# Minibinder substitutions against an Archangium ACT domain-containing protein

The binder covered a surface made of a helical face, the strand beside it and a separate stretch of strand and loop. The target was an ACT domain-containing protein from Archangium sp., possibly one domain of it. All structures and outcomes here are unverified predictions from a structural model.

Target sequence: VEGSWIVSRERAFEARPLMGLACERGLARVELLGMESRPELAAELTGLLAELNVSVDLLSHTCETLGTARADMVFTLPEDDLRRGRQRLEQLVESLGASAMRVSNGLAKVSLVGIGLRSDPGIAAHLCRTLAQQGIAVSGLGMSELRMSCLVDERKADQAICILHEAFGLSVGTPPVLEQSA

Starting binder, 70 residues: SPKKYYLLFPNLFDAPVDGERRQFLALFLEDEDGERVTRVYDMNGNEVDPDRFPVRVVDQDGEVFEFGVN

Predicted complex (target, then binder):
């Protein structure tokens, strides 16, 4: 039996800027609905969350129509952080005038890790389309310089990892799934 | 083959279609000439006219992305 072996790299992986996948579980998604739309809203909310030492991710702020008086805000955070800060968050959201707060627990963030993600916009479309075709709902999407992340039901995270691993040509050599804390 | 694009921000949003809310993917892009372009897809991968959806998104850094008919 051989005393050592040569580690082979997936040929498709070497031809693309993608390095692998990462997964973070135990996440919650919070929706703040029907707030009065104003330019400083996102900064005020993120500032207040920072004062509470709550780490947020995948933040977005949407309006249905330009110039409407109402806005929704969506963000993601660890379930433990939400549990710790929930009462304070509810008080702050009430003072900001949200008509509702919705919380979804049991989520995972699955991320494509690589370089050049911004230079190939087809990656985001391919990720979303591939998961949708397999019946995996995506409830959040985010991007940083080295990661493109989607938010899925934690129960489907392993399936999503396998689907994306194959779809982006990462299956040869069984590359490791990368886990990172923030 | 046409222009290369740089992805500024991807966003998932819901909008009503025929009385049902459906999910869409917006890609906020910058072309080679530095002009902003938005492309919208349904979850089946079909491109949809962005002018159907007057949408404004503000990211966590405060940058504004918008499309649709003014």
């Amino acid at each position: 039996v051989e005393g050592s072996w040569i580690v082979s790299r997936e040929r498709a992986f070497e031809a693309r800027p993608l390095m692998g996948l990462a997964c973070e579980r135990g996440l919650a998604r919070v929706e703040l609905l029907g707030m009065e739309s104003r330019p400083e809203l996102a900064a005020e909310l993120t500032g207040l969350l920072a004062e509470l030492n709550v780490s947020v991710d995948l933040l977005s702020h949407t309006c249905e129509t330009l110039g409407t008086a109402r806005a929704d805000m969506v963000f993601t955070l660890p379930e433990d952080d939400l549990r710790r800060g929930r009462q304070r968050l509810e008080q702050l959201v009430e003072s900001l005038g949200a008509s509702a707060m919705r919380v979804s627990n049991g989520l995972a963030k699955v991320s494509l890790v690589g370089i050049g993600l911004r230079s190939d916009p087809g990656i985001a479309a391919h990720l979303c389309r591939t998961l949708a075709q397999q019946g995996i709902a995506v409830s959040g999407l985010g991007m940083s310089e080295l990661r493109m992340s989607c938010l899925v039901d934690e129960r489907k995270a392993d399936q999503a990892i396998c689907i994306l691993h194959e779809a982006f040509g990462l299956s040869v050599g069984t590359p490791p799934v990368l886990e990172q804390s923030a | 083959s046409p222009k290369k694009y740089y992805l500024l921000f991807p966003n998932l949003f819901d909008a009503p279609v025929d009385g049902e809310r459906r999910q869409f993917l917006a890609l906020f892009l910058e072309d080679e000439d530095g002009e902003r372009v938005t492309r919208v897809y349904d979850m089946n991968g079909n491109e949809v006219d962005p002018d159907r959806f007057p949408v404004r998104v503000v990211d966590q850094d405060g940058e504004v992305f918008e499309f649709g008919v003014n």

The target's helical face ran from Arg118 to Ala132, its neighboring strand included Leu141 and Met143, and the separate stretch spanned Leu59 to Leu66. Each mutant was built on and compared with the best design so far, called the template. All substitutions were in the binder.

## Mutant 1

Tyr5His, Leu8Phe, Leu29Val and Asn44Leu together were strongly disfavored by the calculation. In the template, the backbone of Leu8 hydrogen-bonded to target Arg118 and Leu29 rested on target Pro121, while Tyr5 and Asn44 only grazed the surface. The mutant had no reliable pose, and no substitution could be singled out.

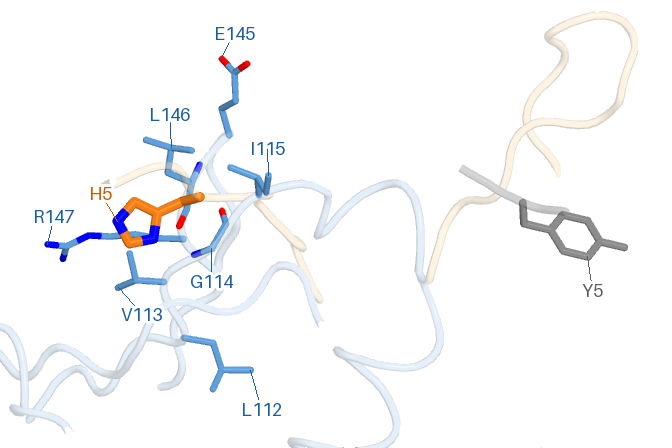
Tyr5His overlaid on the earlier pose near target Ile115, Glu145 and Leu146, with the old side chain gray, the new one orange and target residues blue. Each close-up shows one of several predicted models, with close polar atoms joined by dashes; the text goes by what most predictions agree on, which may be fewer bonds.

## Mutant 2

Leu12Glu was predicted to diminish binding sharply. Leu12, on the first strand, had packed against target Val138, Gly140 and Leu141. The model could not place the mutant with confidence, probably because this nonpolar patch offered nothing to compensate a buried carboxylate.

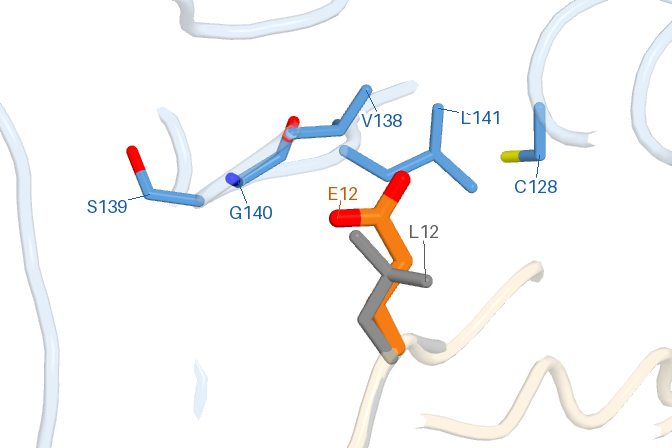
Leu12Glu overlaid on the earlier pose, with target Val138, Gly140 and Leu141.

## Mutant 3

Gln60Met left predicted binding about the same. This fourth-strand residue exchanged contact with target Leu59 for contact with target Val56, apparently an even trade. The template was kept.

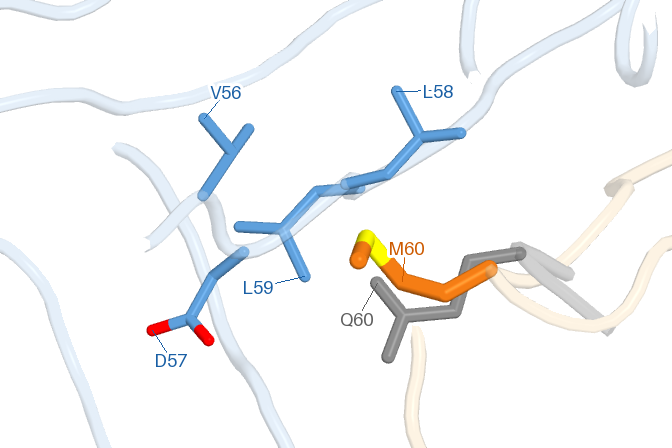
Gln60Met with target Val56 through Leu59.

## Mutant 4

With Leu7Phe, Leu8Arg and Leu25Val, the binder was far less likely to bind, by the model. Leu7 had hydrogen-bonded through its backbone to target Arg118 and packed against Arg118, Pro121 and Met143. Binder Leu25 had covered target Ala125 and Cys128. No dependable pose remained. Crowding at position 7, a positive charge near Arg118 or reduced coverage of the helix could each have contributed.

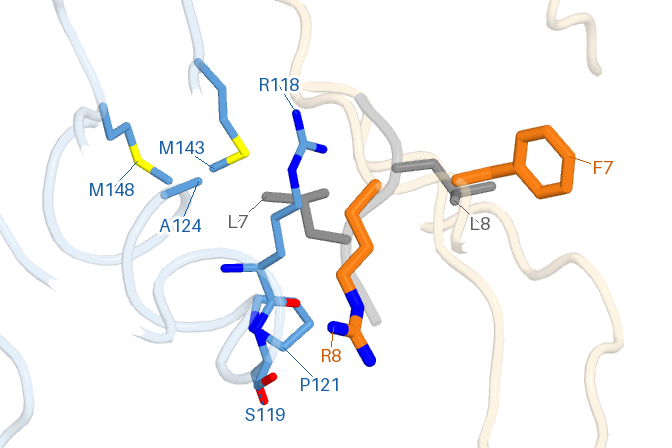
Leu7Phe and Leu8Arg overlaid on the earlier pose, with target Arg118, Pro121 and Met143.

## Mutant 5

The combination of Leu7Gln, Leu27Phe and Val55Ile was far inferior by the score, and its placement was uncertain. Binder Leu7 and Leu27 had both packed on target Pro121, whereas Val55 only brushed target Cys63. A polar amide and a larger ring may have suited the proline's surroundings poorly, though neither was tested alone.

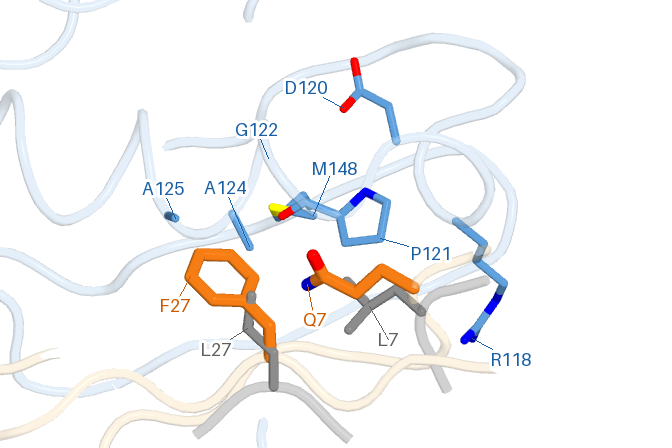
Leu7Gln and Leu27Phe overlaid on the earlier pose, with target Arg118, Pro121 and Ala124.

## Mutant 6

The calculation heavily disfavored Tyr5Arg, Leu7Met, Pro10Tyr and Gln60Phe as a set. Binder Pro10 had lain against target Leu141 and Met143, sharing the methionine with Leu7. Reshaping both residues may have spoiled that fit, but without a trustworthy pose the cause stayed open.

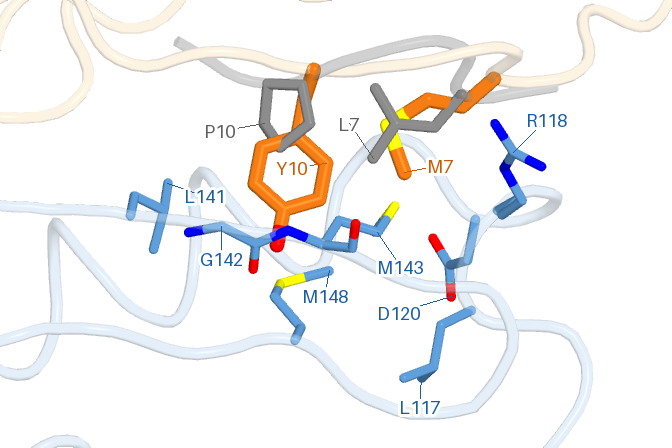
Pro10Tyr and Leu7Met with target Arg118, Leu141 and Met143.

## Mutant 7

Leu29Glu was predicted to diminish binding greatly. The second-strand leucine had packed on target Pro121, and the mutant found no convincing pose. A proline ring offers a carboxylate no hydrogen-bond donor, so this contact plausibly needed a nonpolar side chain.

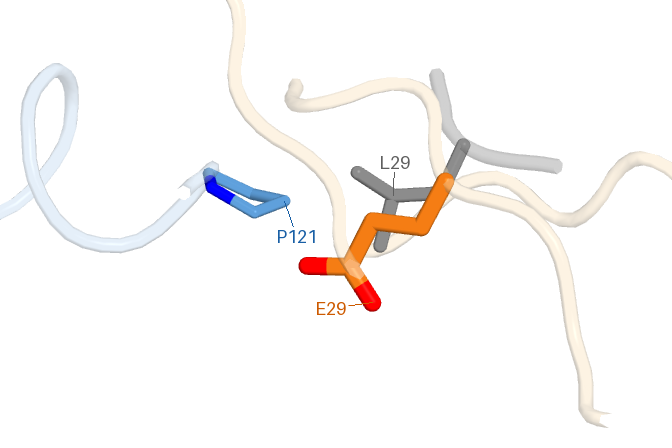
Leu29Glu overlaid on the earlier pose, with target Pro121.

## Mutant 8

Tyr6Phe, Leu12Met, Gly45Ser and Val58Tyr made the binder less likely to bind, by the model, though the drop was milder than for mutant 7. Tyr6 had leaned on target Arg118, and Val58 had paired backbones with target His61. Methionine kept position 12 nonpolar, yet the pose was uncertain, and the contacts did not reveal why.

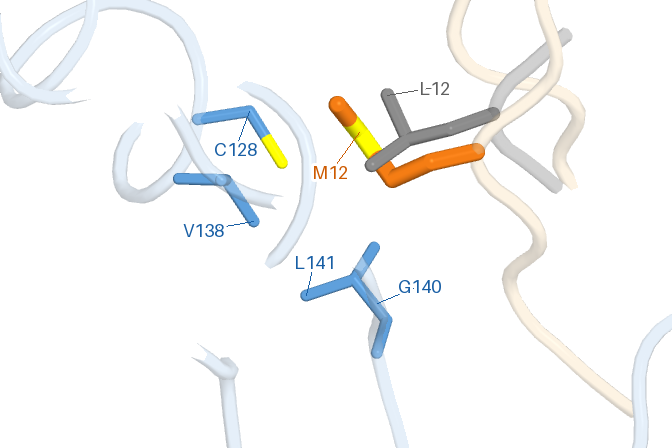
Leu12Met with target Cys128, Val138, Gly140 and Leu141.

## Mutant 9

Leu8Glu was much inferior by the score and gave no reliable pose. Leu8 had hydrogen-bonded to target Arg118 through its backbone, which glutamate could also do, so that contact did not explain the loss. The leucine side chain may have helped hold the first strand in place.

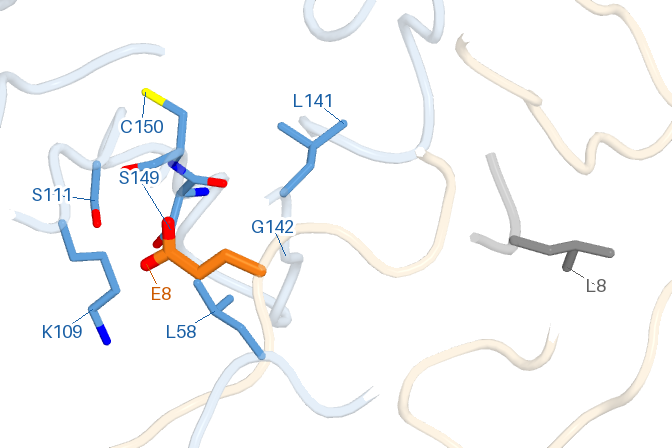
Leu8Glu overlaid on the earlier pose, with target Lys109, Ser111 and Leu141.

## Mutant 10

Tyr6Trp, Leu27Tyr, Gly45Asp and Gln60Phe were together strongly disfavored by the calculation. Larger aromatic side chains replaced residues that had touched target Arg118, Pro121 and Leu59, and a loop glycine near target Arg129 gained a charge. Added bulk may have interfered, but the pose was too uncertain to tell.

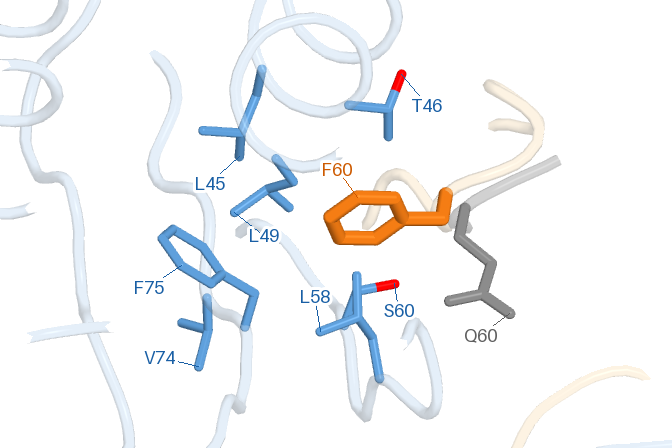
Gln60Phe with target Leu45, Leu49, Leu58 and Phe75.

## Mutant 11

A large fall in binding was predicted for Tyr5Phe, Gln23Met, Leu29Ala and Glu66Gln. Methionine could not repeat the hydrogen bond from Gln23 to the backbone of target Val138, and alanine offered less surface for target Pro121. Binder Glu66 had packed on target Leu66. The mutant could not be placed confidently, and these effects were inseparable.

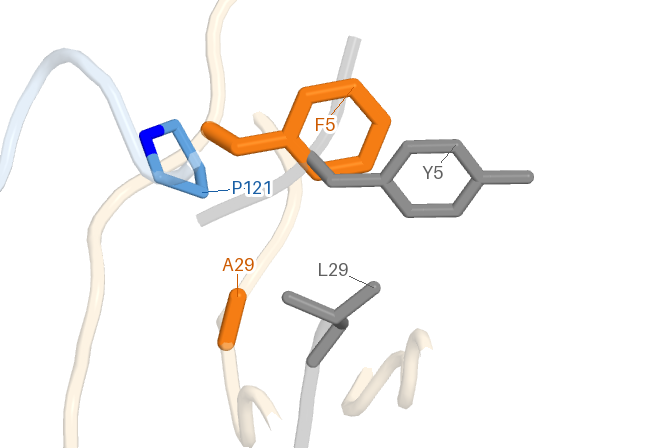
Tyr5Phe and Leu29Ala with target Pro121.

## Mutant 12

Val57Arg was predicted to boost binding, and the mutant became the template. Val57 had only skimmed target His61 and Thr62. In a shifted pose, Arg57 packed on target Cys63 and paired with its backbone, as binder Arg56 had done before. Binder Leu12 also reached target Cys128. The benefit seemed to come from realigning the fourth strand, since no salt bridge appeared.

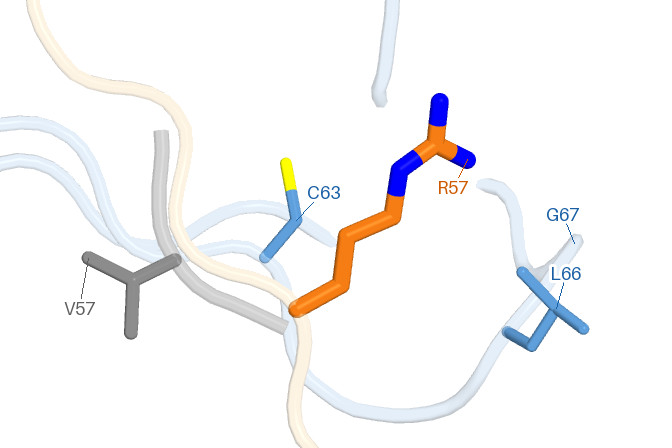
Val57Arg, with the old binder overlaid on the new pose, near target Cys63, Leu66 and Gly67.

## Mutant 13

Tyr6Arg, Tyr41Thr and Asp59Thr were favored by the calculation and carried forward together. Asp59 had paired backbones with target His61, whereas Thr59 paired with Thr62 and packed on Ala42. Threonine's preference for strands may have helped. Arg6 still packed on target Arg118 despite their like charges, and position 41 had no steady target contact before or after.

Elsewhere, binder Leu25 gained target Ala124 and binder Pro54 gained target Thr65. Binder Leu12 and Leu25 lost Cys128, and Leu27 lost Pro121. No single substitution could be credited.

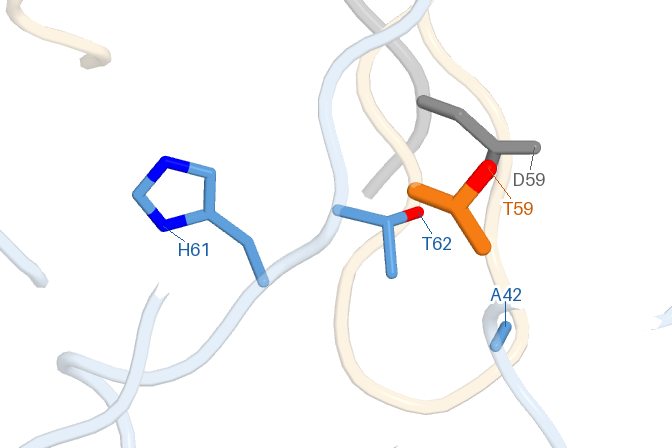
Asp59Thr with target Ala42, His61 and Thr62.

## Mutant 14

Thr59His was inferior by the score, so threonine stayed. Histidine packed on target His61 and paired with its backbone, giving up Ala42 and Thr62, while binder Pro54 lost target Thr65. The compact, branched threonine probably seated this strand better than the ring did.

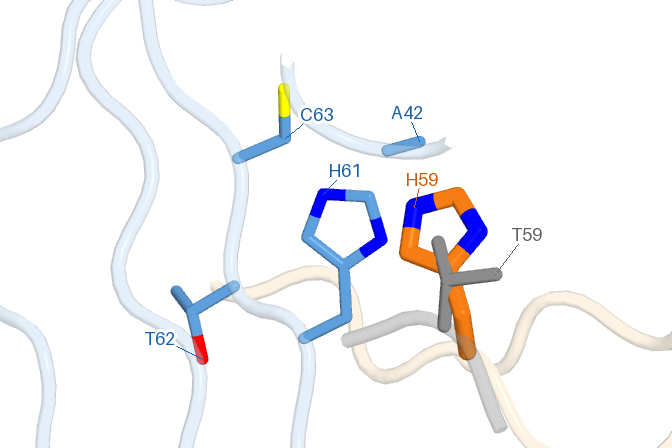
Thr59His with target Ala42, His61, Thr62 and Cys63.

## Mutant 15

The mutant carrying Leu7Ile, Phe9His, Arg56Thr and Thr59Arg was much less likely to bind, by the model. Ile7 retained leucine's contacts, position 9 lost a faint touch on target Met143, and position 56 stayed marginal. Binder Tyr5 gained packing on target Pro121. The clearest loss was at Arg59, which gave up Ala42 and the Thr62 pairing and merely grazed target His61. It was a plausible but unisolated cause.

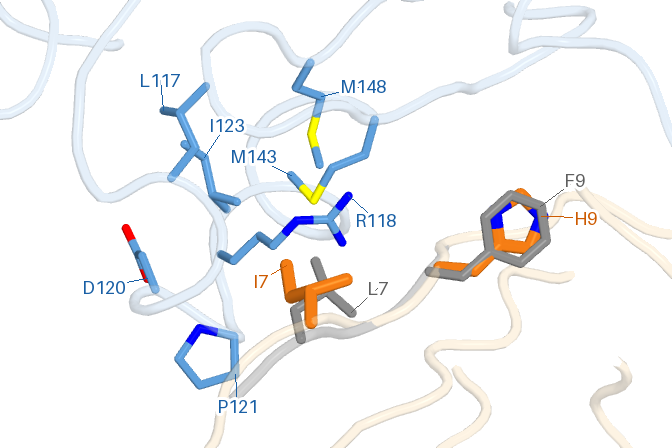
Leu7Ile and Phe9His with target Arg118, Pro121 and Met143.

## Mutant 16

Tyr5His, Phe9Ser, Asp14Asn and Pro16Glu were superior by the score and formed the new template. Positions 5 and 9 still only brushed the target, and 14 and 16 made no steady contact. Binder Gln60 gained packing and a hydrogen bond with target Ser60, while Pro54 lost target Thr65. The benefit of these first-strand changes was presumably indirect. Tyr5His had also been in mutant 1, so it was tolerable in at least this setting.

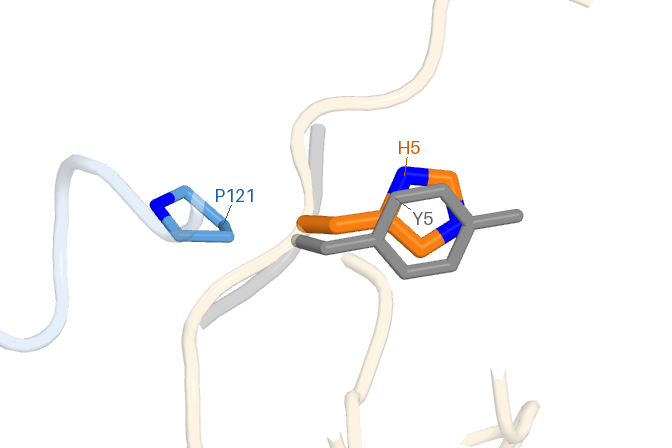
Tyr5His with target Pro121.

## What the predictions favored

Mutant 16 was the best design overall, with a confidently modelled interface and far better predicted binding than the start. It carried Tyr5His, Tyr6Arg, Phe9Ser, Asp14Asn, Pro16Glu, Tyr41Thr, Val57Arg and Asp59Thr.

Final sequence: SPKKHRLLSPNLFNAEVDGERRQFLALFLEDEDGERVTRVTDMNGNEVDPDRFPVRRVTQDGEVFEFGVN

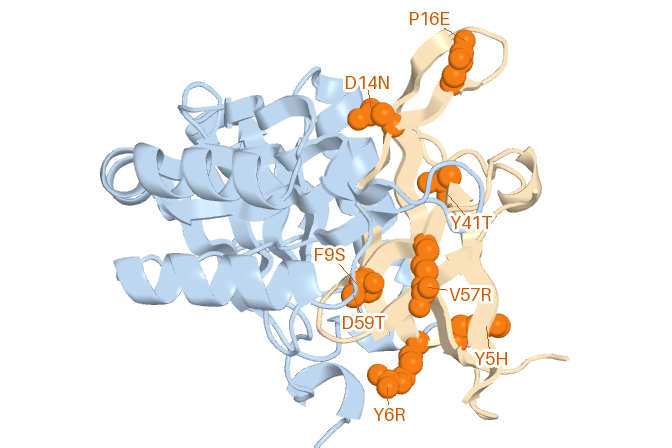
The final complex, with the target pale blue, the binder pale orange and side chains that differ from the start as orange spheres.

The predictions favored keeping a nonpolar face on the binder: Leu7 against target Arg118, Pro121 and Met143, Pro10 and Leu12 around target Leu141, and Leu25 and Leu29 on the helix. Backbone hydrogen bonds from binder Leu7 and Leu8 to target Arg118 persisted, as did the bond from binder Gln23 to target Val138.

Along the target's Ser60 to Cys63 strand, the model preferred backbone pairing through binder Arg57 and Thr59, which paired with His61 in the final pose. Binder Gln60 added a polar contact, although methionine had been neutral there earlier.

The clearest things to avoid were glutamate at binder position 8, 12 or 29 and histidine in place of Thr59. Aromatic replacements at positions 7, 8, 10 and 27 appeared only in disfavored combinations, making them suspect but unproven. Polar side chains were accepted at the peripheral positions 5, 9, 14 and 16.